Q: The target is an MPN domain-containing protein from bacteria: MKFSAEELNIIRQADAIIASKITTTDFITGADAARSLLRFRLAAEPRESFCAFFLNSQNGVIAFEELFQGTINSVTVHPRIVLQRALHHNAAAVVLAHNHPSAFTEPSQADKLITERLAQVLGMVDVKVLDHLIVGGCDIFSFAEHGLI

The starting nanobody, numbered sequentially like the target, is: QVKLEESGGGSVQTGGSLRLTCAASGRTSGINAMGWFRQAPGKEREFVSGISEDGDRTGYADSVKGRFTISRDNAKNTVDLQMNSLKPEDTAIYYCAAREKTREGDVSRLIIYWGQGTQVTVSS

Folding the sequences together gives this model.
Amino acid sequence: MKFSAEELNIIRQADAIIASKITTTDFITGADAARSLLRFRLAAEPRESFCAFFLNSQNGVIAFEELFQGTINSVTVHPRIVLQRALHHNAAAVVLAHNHPSAFTEPSQADKLITERLAQVLGMVDVKVLDHLIVGGCDIFSFAEHGLI
Amino acid sequence: QVKLEESGGGSVQTGGSLRLTCAASGRTSGINAMGWFRQAPGKEREFVSGISEDGDRTGYADSVKGRFTISRDNAKNTVDLQMNSLKPEDTAIYYCAAREKTREGDVSRLIIYWGQGTQVTVSS
């Protein structure tokens, strides 16, 4: 399909309007910016919420989604759903995130096991798990910074 | 579509106070949190403070705890940031942000709407 110069200009204008109305991914280009934005997305959440950032091959954020929401104490994570969303976005990588409403950010053994399993499952389709971030109040624990990933 | 408008920015001396206000308009029924970010020249945009829909949960960056207070008026769809004991390090463009949860199939997306920003300058 070929577009005229006028049609291409209209498409560019529509893209600019859409970009101005959608969450900007330019705030998720550095570790400090990602942590800062994540506090806002999860810190006011009263229940455990398991989320993912889906990234392109240049580590730009394509989307941020809440995949599972549980109780104040727990959330069940289904690797098949994480995989489905990664493929839907054509992601090259993911950053996992969830909150602890208790504000205690130390990962549980369950957090470690699910992170390992997600890395295995996503790795089979060439999607890298770059990190898992746990938000508690204003504190964030990074699996990558602690050598857990 | 949600529109956010900040007001109350300006210049003050060290130790001074400012009150920022953010007014939300448009389709605001899905907004479940609001807050403030700031960006100093040459630095990344950083979280300052946030408040939940019902006002029961608040959060502050460590650098502003005890000096800044966030409050919300759901009848007016406004969020205020009272900034006291201002320091030169607080100089930045302050952005209002609003969080909306929307659904795409079986998952939810957390969408952030941004204001245009308001300049705060704290002189020595």
């Amino acid at each position: 399909m070929k577009f005229s110069a006028e049609e291409l200009n209209i498409i560019r204008q529509a893209d600019a309007i859409i970009a101005s109305k959608i969450t900007t991914t330019d705030f998720i280009t550095g570790a400090d910016a990602a942590r800062s934005l994540l506090r806002f997305r999860l810190a006011a959440e009263p229940r455990e919420s398991f989320c993912a950032f889906f990234l392109n091959s240049q580590n730009g954020v394509i989307a941020f989604e809440e995949l599972f929401q549980g109780t104040i104490n727990s959330v069940t994570v289904h690797p098949r759903i994480v995989l489905q969303r990664a493929l839907h976005h054509n992601a090259a990588a993911v950053v996992l995130a969830h909150n602890h409403p208790s504000a205690f950010t130390e990962p549980s053994q369950a957090d470690k096991l699910i992170t390992e399993r997600l890395a295995q499952v996503l790795g089979m389709v060439d999607v890298k798990v770059l990190d898992h971030l746990i938000v508690g109040g204003c504190d964030i624990f990074s699996f990558a910074e602690h050598g857990l990933i | 579509q949600v529109k956010l408008e900040e007001s109350g920015g300006g210049s003050v001396q060290t130790g001074g106070s400012l009150r920022l206000t953010c007014a939300a308009s448009g389709r605001t029924s899905g907004i479940n949190a609001m807050g403030w970010f700031r960006q100093a020249p040459g630095k990344e945009r950083e979280f300052v403070s946030g408040i939940s829909e019902d006002g029961d949960r608040t959060g502050y960056a460590d650098s502003v705890k005890g000096r800044f207070t966030i409050s919300r008026d759901n009848a007016k769809n406004t969020v205020d940031l009272q900034m006291n004991s201002l320091k030169p390090e607080d100089t930045a463009i302050y952005y209002c942000a609003a969080r909306e949860k929307t659904r795409e199939g079986d998952v939810s997306r957390l969408i952030i709407y941004w204001g245009q920003g308001t300049q705060v300058t704290v002189s020595s």

All structures and effects here are computed, not measured, and come from comparing predicted interfaces.

Assess whether R99I+D106P damages binding to the target.

A: It doesn't; predicted binding improves. Both replacements sit in CDR3. Isoleucine gives up arginine's hydrogen bonding to the backbone of target F40 and R41, but still rests against both and removes a positive charge beside R41. Proline reaches target I81, whereas aspartate had no consistent partner. Either replacement could explain the gain, and the pair becomes the reference.

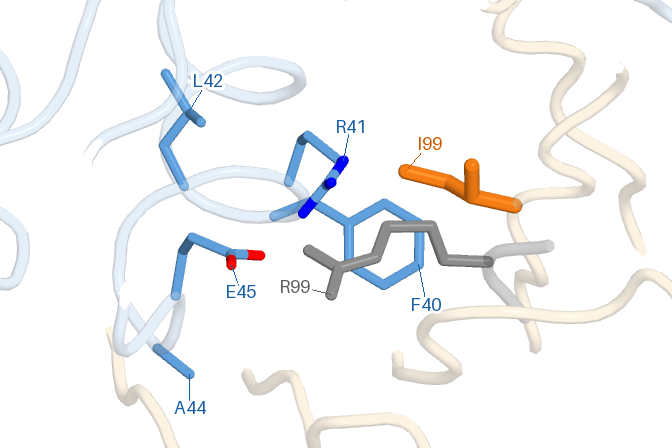
R99I beside target F40, R41 and A44, with the old side chain gray, the new one orange and target residues blue. Throughout, dashed lines are the polar contacts of just the one model drawn; the text counts only contacts that most of the models share.

Q: If we introduced G35D+I99V, should we expect the binder to improve?

A: No, expect a steep decline, with no reliable binding arrangement. G35, in CDR1, only grazes target F40, and aspartate would put a charge beside that nonpolar ring. Valine shortens the side chain lying against target F40 and R41. Either could be responsible.

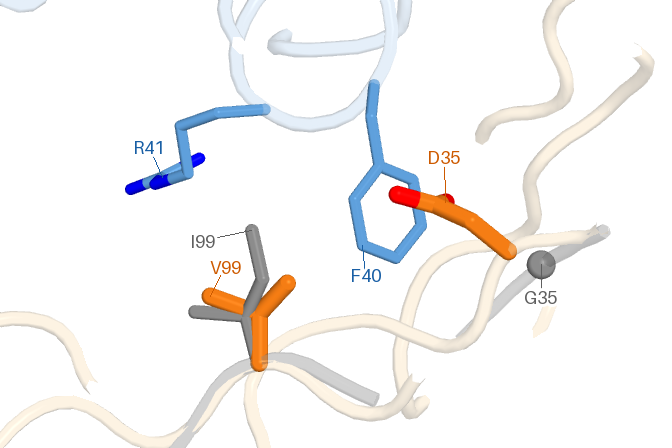
G35D+I99V overlaid on the reference pose, near target F40 and R41.

Q: Is the G50I variant worth pursuing for binding?

A: No, it is predicted to bind far worse. G50, in CDR2, makes only glancing contact with target F40, and with isoleucine the nanobody no longer docks convincingly. The glycine probably leaves space for the target's ring that a branched side chain would occupy.

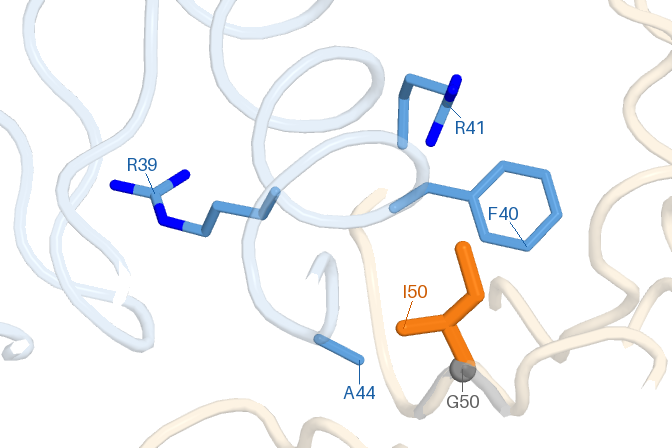
G50I overlaid on the reference pose, near target R39, F40 and A44.

Q: Assess whether K101A damages binding.

A: It does; modelled binding suffers badly, and the complex becomes uncertain. This CDR3 lysine forms a salt bridge with target E66, which alanine cannot make. That attraction seems to outweigh the cost of sitting near the target's positive R41.

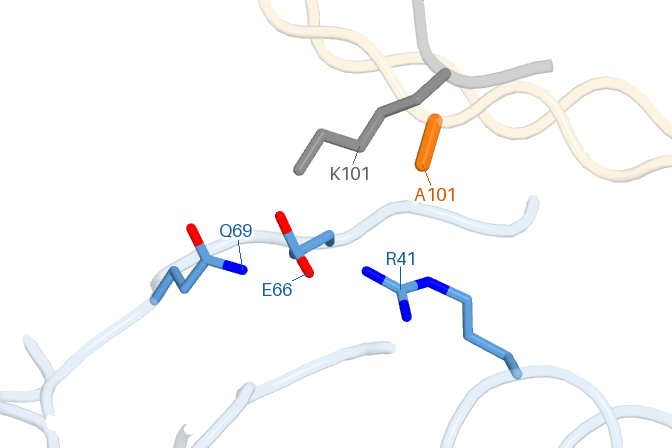
K101A overlaid on the reference pose, near target R41, E66 and Q69.

Q: Should we expect an improvement from I99T?

A: No, expect a large decline, with no dependable pose. Threonine is branched like isoleucine, but shorter and polar, so it probably covers target F40 and the stem of R41 less well.

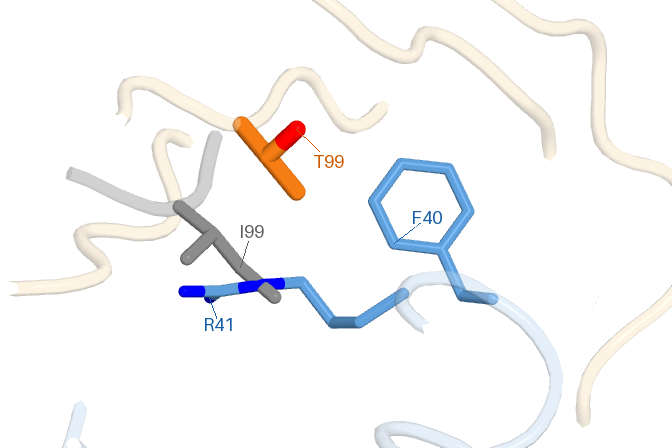
I99T beside target F40 and R41.

Q: Is R109Y worth pursuing?

A: No, its predicted binding is much worse. R109, in CDR3, lies against A63 and E65 in the target. With tyrosine, the nanobody has no convincing placement, perhaps because a broad, rigid ring cannot adapt to this surface as a flexible arginine can.

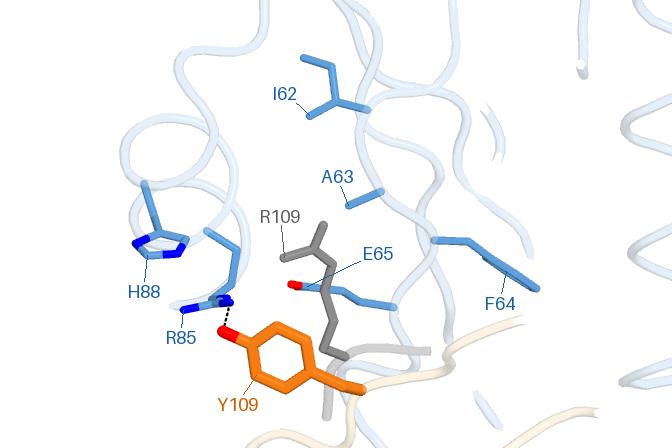
R109Y near target A63, F64, E65 and R85.

Q: Assess whether S108L harms binding.

A: It does; computed binding falls sharply, leaving no trustworthy pose. S108, in CDR3, pairs with target E66 through a hydrogen bond between their backbones. Leucine has the same backbone groups, so that contact alone doesn't explain the loss. Its bulk may keep the chains from lining up.

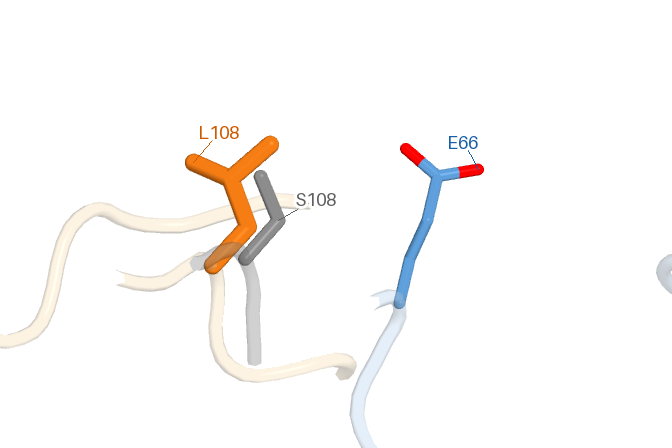
S108L overlaid on the reference pose, beside target E66.

Q: If we introduced G59D+R109Y, should we expect the binder to improve?

A: No, expect a severe decline and an unresolved binding arrangement. G59, in CDR2, just brushes target A44, and aspartate adds size and charge there. Tyrosine again displaces the arginine against target A63 and E65. Since R109Y is so damaging alone, we learn only that G59D doesn't rescue it.

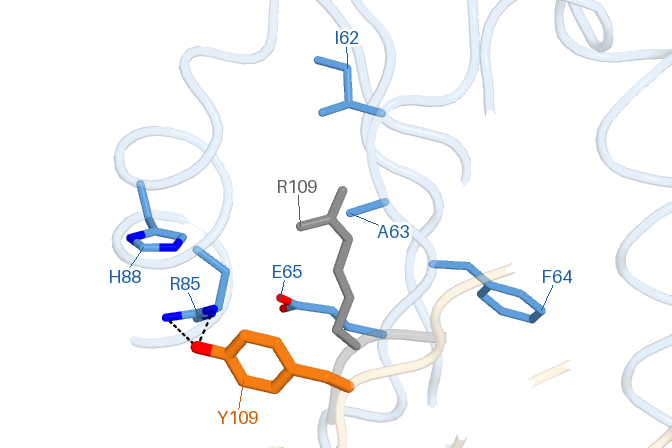
R109Y, from the G59D+R109Y variant, near target A63, E65 and R85.

Q: Is the R109V variant worth pursuing for binding?

A: Yes, it is predicted to bind better and becomes the reference. Valine keeps the contact with target E65 and loses the one with A63, so added contacts don't explain the gain. Valine favors an extended backbone, which may help this stretch of CDR3 run alongside the target's strand. Evidently the position needs no positive charge.

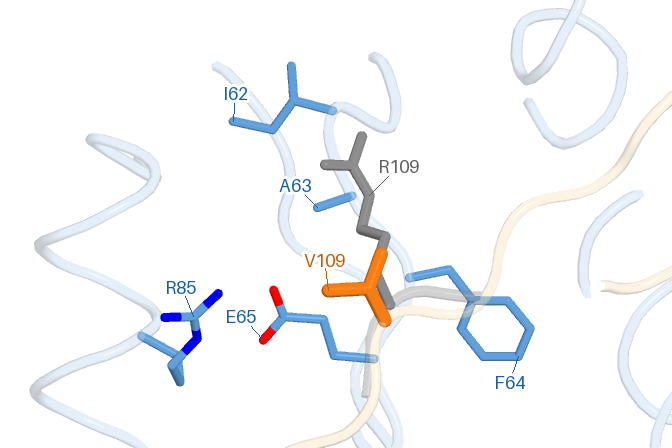
R109V near target A63, F64 and E65.

Q: Assess whether I99D+I111A damages binding.

A: It does; predicted binding suffers. Aspartate still touches target F40 and gains a salt bridge with R41, while position 111, also in CDR3, only skims target T24 before and after. The salt bridge is not enough to offset the costs, which could come from placing a charge against F40, from trimming I111, or both.

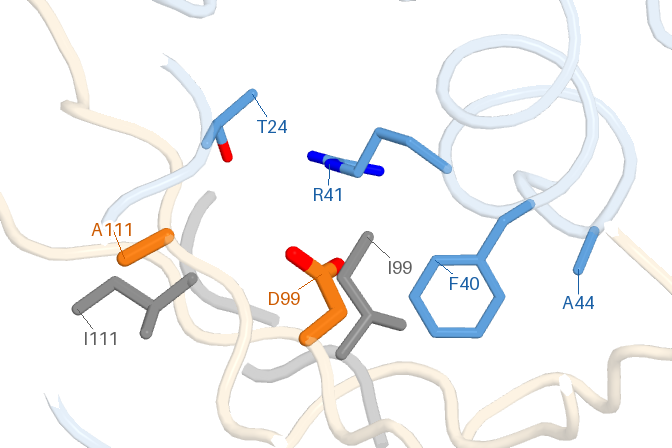
I99D+I111A near target T24, F40 and R41.

Q: Would I112V be expected to improve the binder?

A: No, expect no meaningful change. At this CDR3 position, valine meets target L37 just as isoleucine does, so the extra carbon seems dispensable. Elsewhere, binder R57 gains a hydrogen bond to the backbone of target A44, without a clear overall benefit. The reference keeps I112.

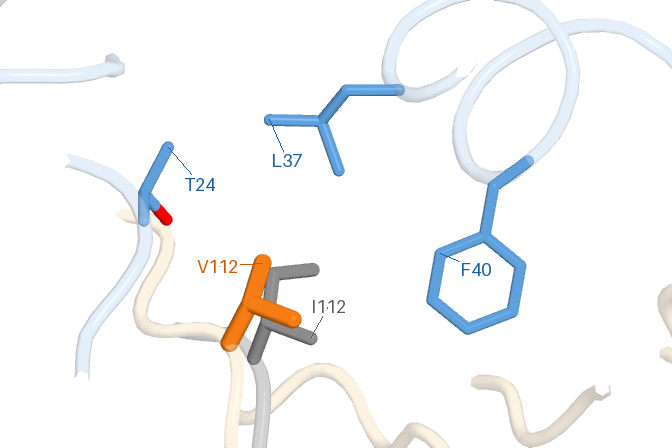
I112V near target T24, L37 and F40.

Q: Is I112W worth pursuing?

A: No, it is modelled as binding far worse, with no settled pose. Isoleucine and valine both fit against target L37, but tryptophan's double ring is probably too large for the space.

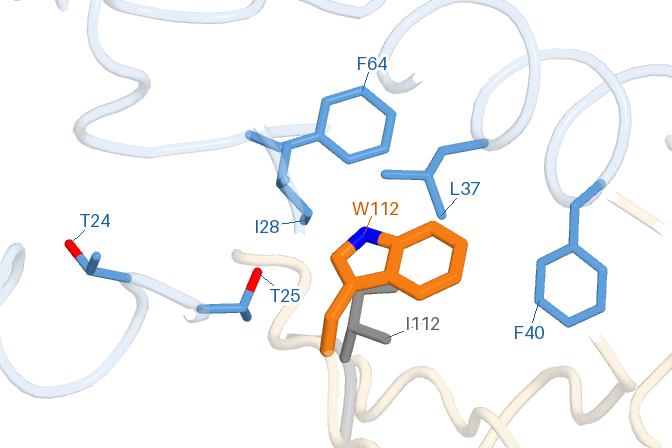
I112W among target T24, I28, L37, F40 and F64.

Q: Assess whether R57Y+L110S damages binding.

A: It does; predicted binding drops steeply, and the docking becomes unreliable. R57, in CDR2, leans on target P46. L110, in CDR3, nestles against target R41, F64 and E65 and forms a backbone hydrogen bond with F64. Serine would remove much of that nonpolar surface, but tyrosine also changes the shape and charge at 57, so neither can be singled out.

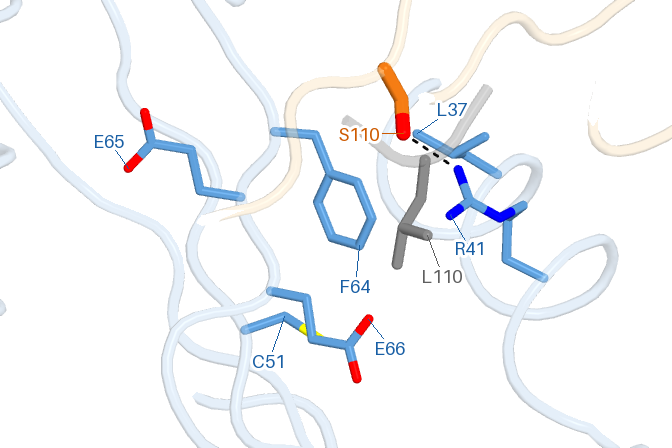
L110S, from the R57Y+L110S variant, near target R41, F64 and E65.

Q: If we introduced R57P, should we expect the binder to improve?

A: No, expect a major decline, with no credible pose. Proline lacks the reach that brings arginine to target P46, and it constrains the backbone. The lost contact or a distorted CDR2 could account for the result.

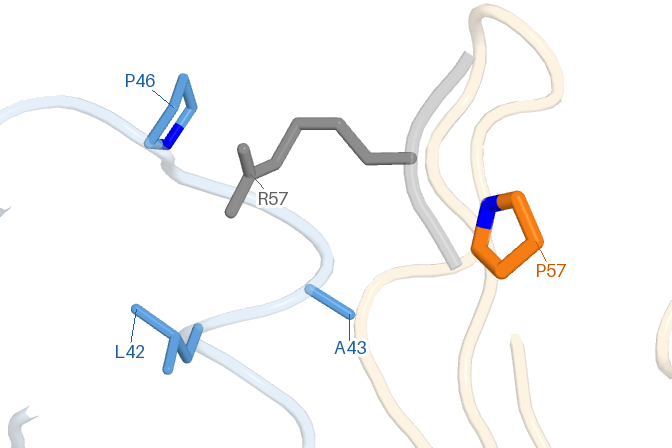
R57P overlaid on the reference pose, near target L42, A43 and P46.

Q: Is S108R worth pursuing for binding?

A: No, computed binding is much worse, and the nanobody's placement is uncertain. Arginine might seem a good partner for target E66, but serine's link to that residue is through the backbone. With leucine also faring badly, the likeliest reading is that this pairing needs a small side chain.

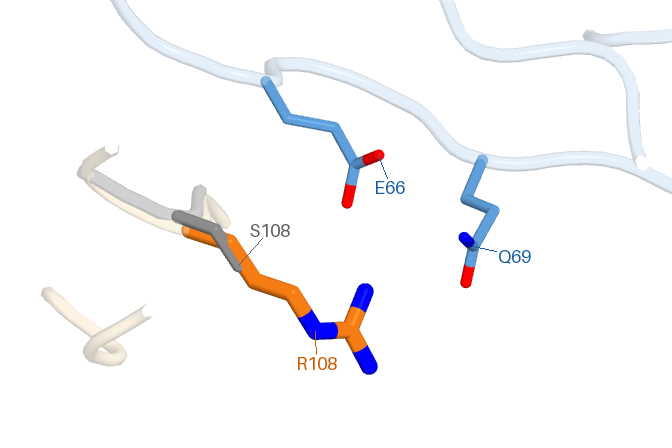
S108R near target E66 and Q69.

Q: Assess whether A33R damages binding.

A: It doesn't; predicted binding improves greatly, and this variant becomes the reference. The binder's A33, in CDR1, touches target F40 and A44. Arginine loses the A44 contact but keeps F40, extends along R41, hydrogen bonds to its backbone and forms a salt bridge with target E45. These additions probably outweigh the repulsion from R41's own positive charge.

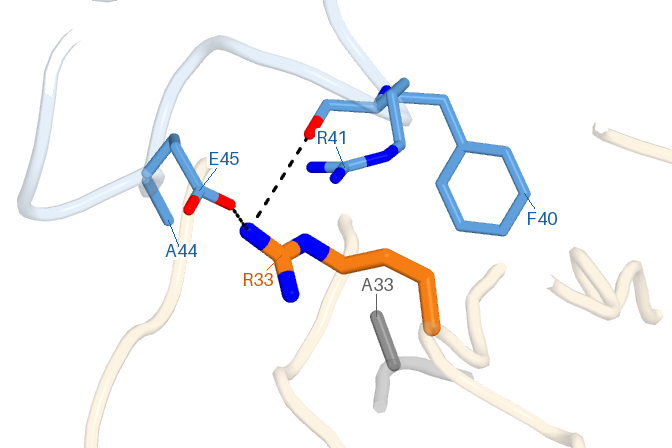
A33R near target F40, R41, A44 and E45.

Q: Which design is best overall?

A: The one carrying A33R+R99I+D106P+R109V. Its modelled interface is confident, and it is predicted to bind far better than the starting nanobody.

Its sequence is: QVKLEESGGGSVQTGGSLRLTCAASGRTSGINRMGWFRQAPGKEREFVSGISEDGDRTGYADSVKGRFTISRDNAKNTVDLQMNSLKPEDTAIYYCAAIEKTREGPVSVLIIYWGQGTQVTVSS

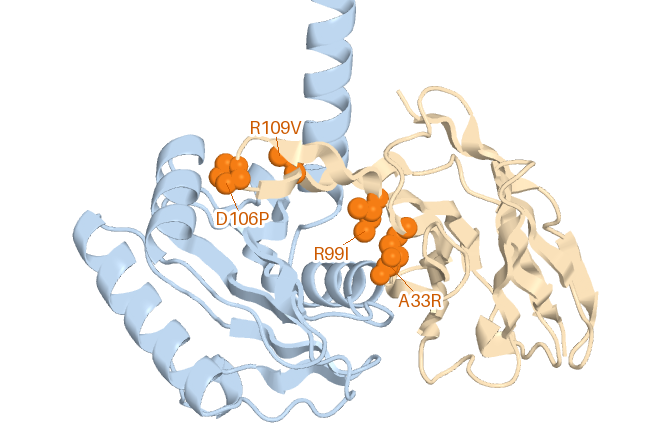
The final complex, with the target pale blue, the binder pale orange and side chains that differ from the start as orange spheres.

Q: What does this target want from a binder?

A: The predictions favor close, largely nonpolar cover over target F40 and its neighbors. Binder F37, F47, A97 and I99 surround that ring, L110 lies against target R41 and F64, and a medium aliphatic residue at 112 meets target L37. Framework R45 and W114 contact target F27, though no variant tests the framework.

They also favor backbone pairing of binder 108 and 110 with target E66 and F64, using a small serine at 108 and a compact valine at 109. Charges help where they reach a partner, as binder R33 does with target E45 and K101 with target E66. Binder E104 likewise pairs with target R85, and P106 touches target I81, though neither contribution is isolated.

The predictions argue against bulk at binder positions 50 and 108, large rings at 109 and 112, threonine at 99, proline at 57 and removing the lysine at 101.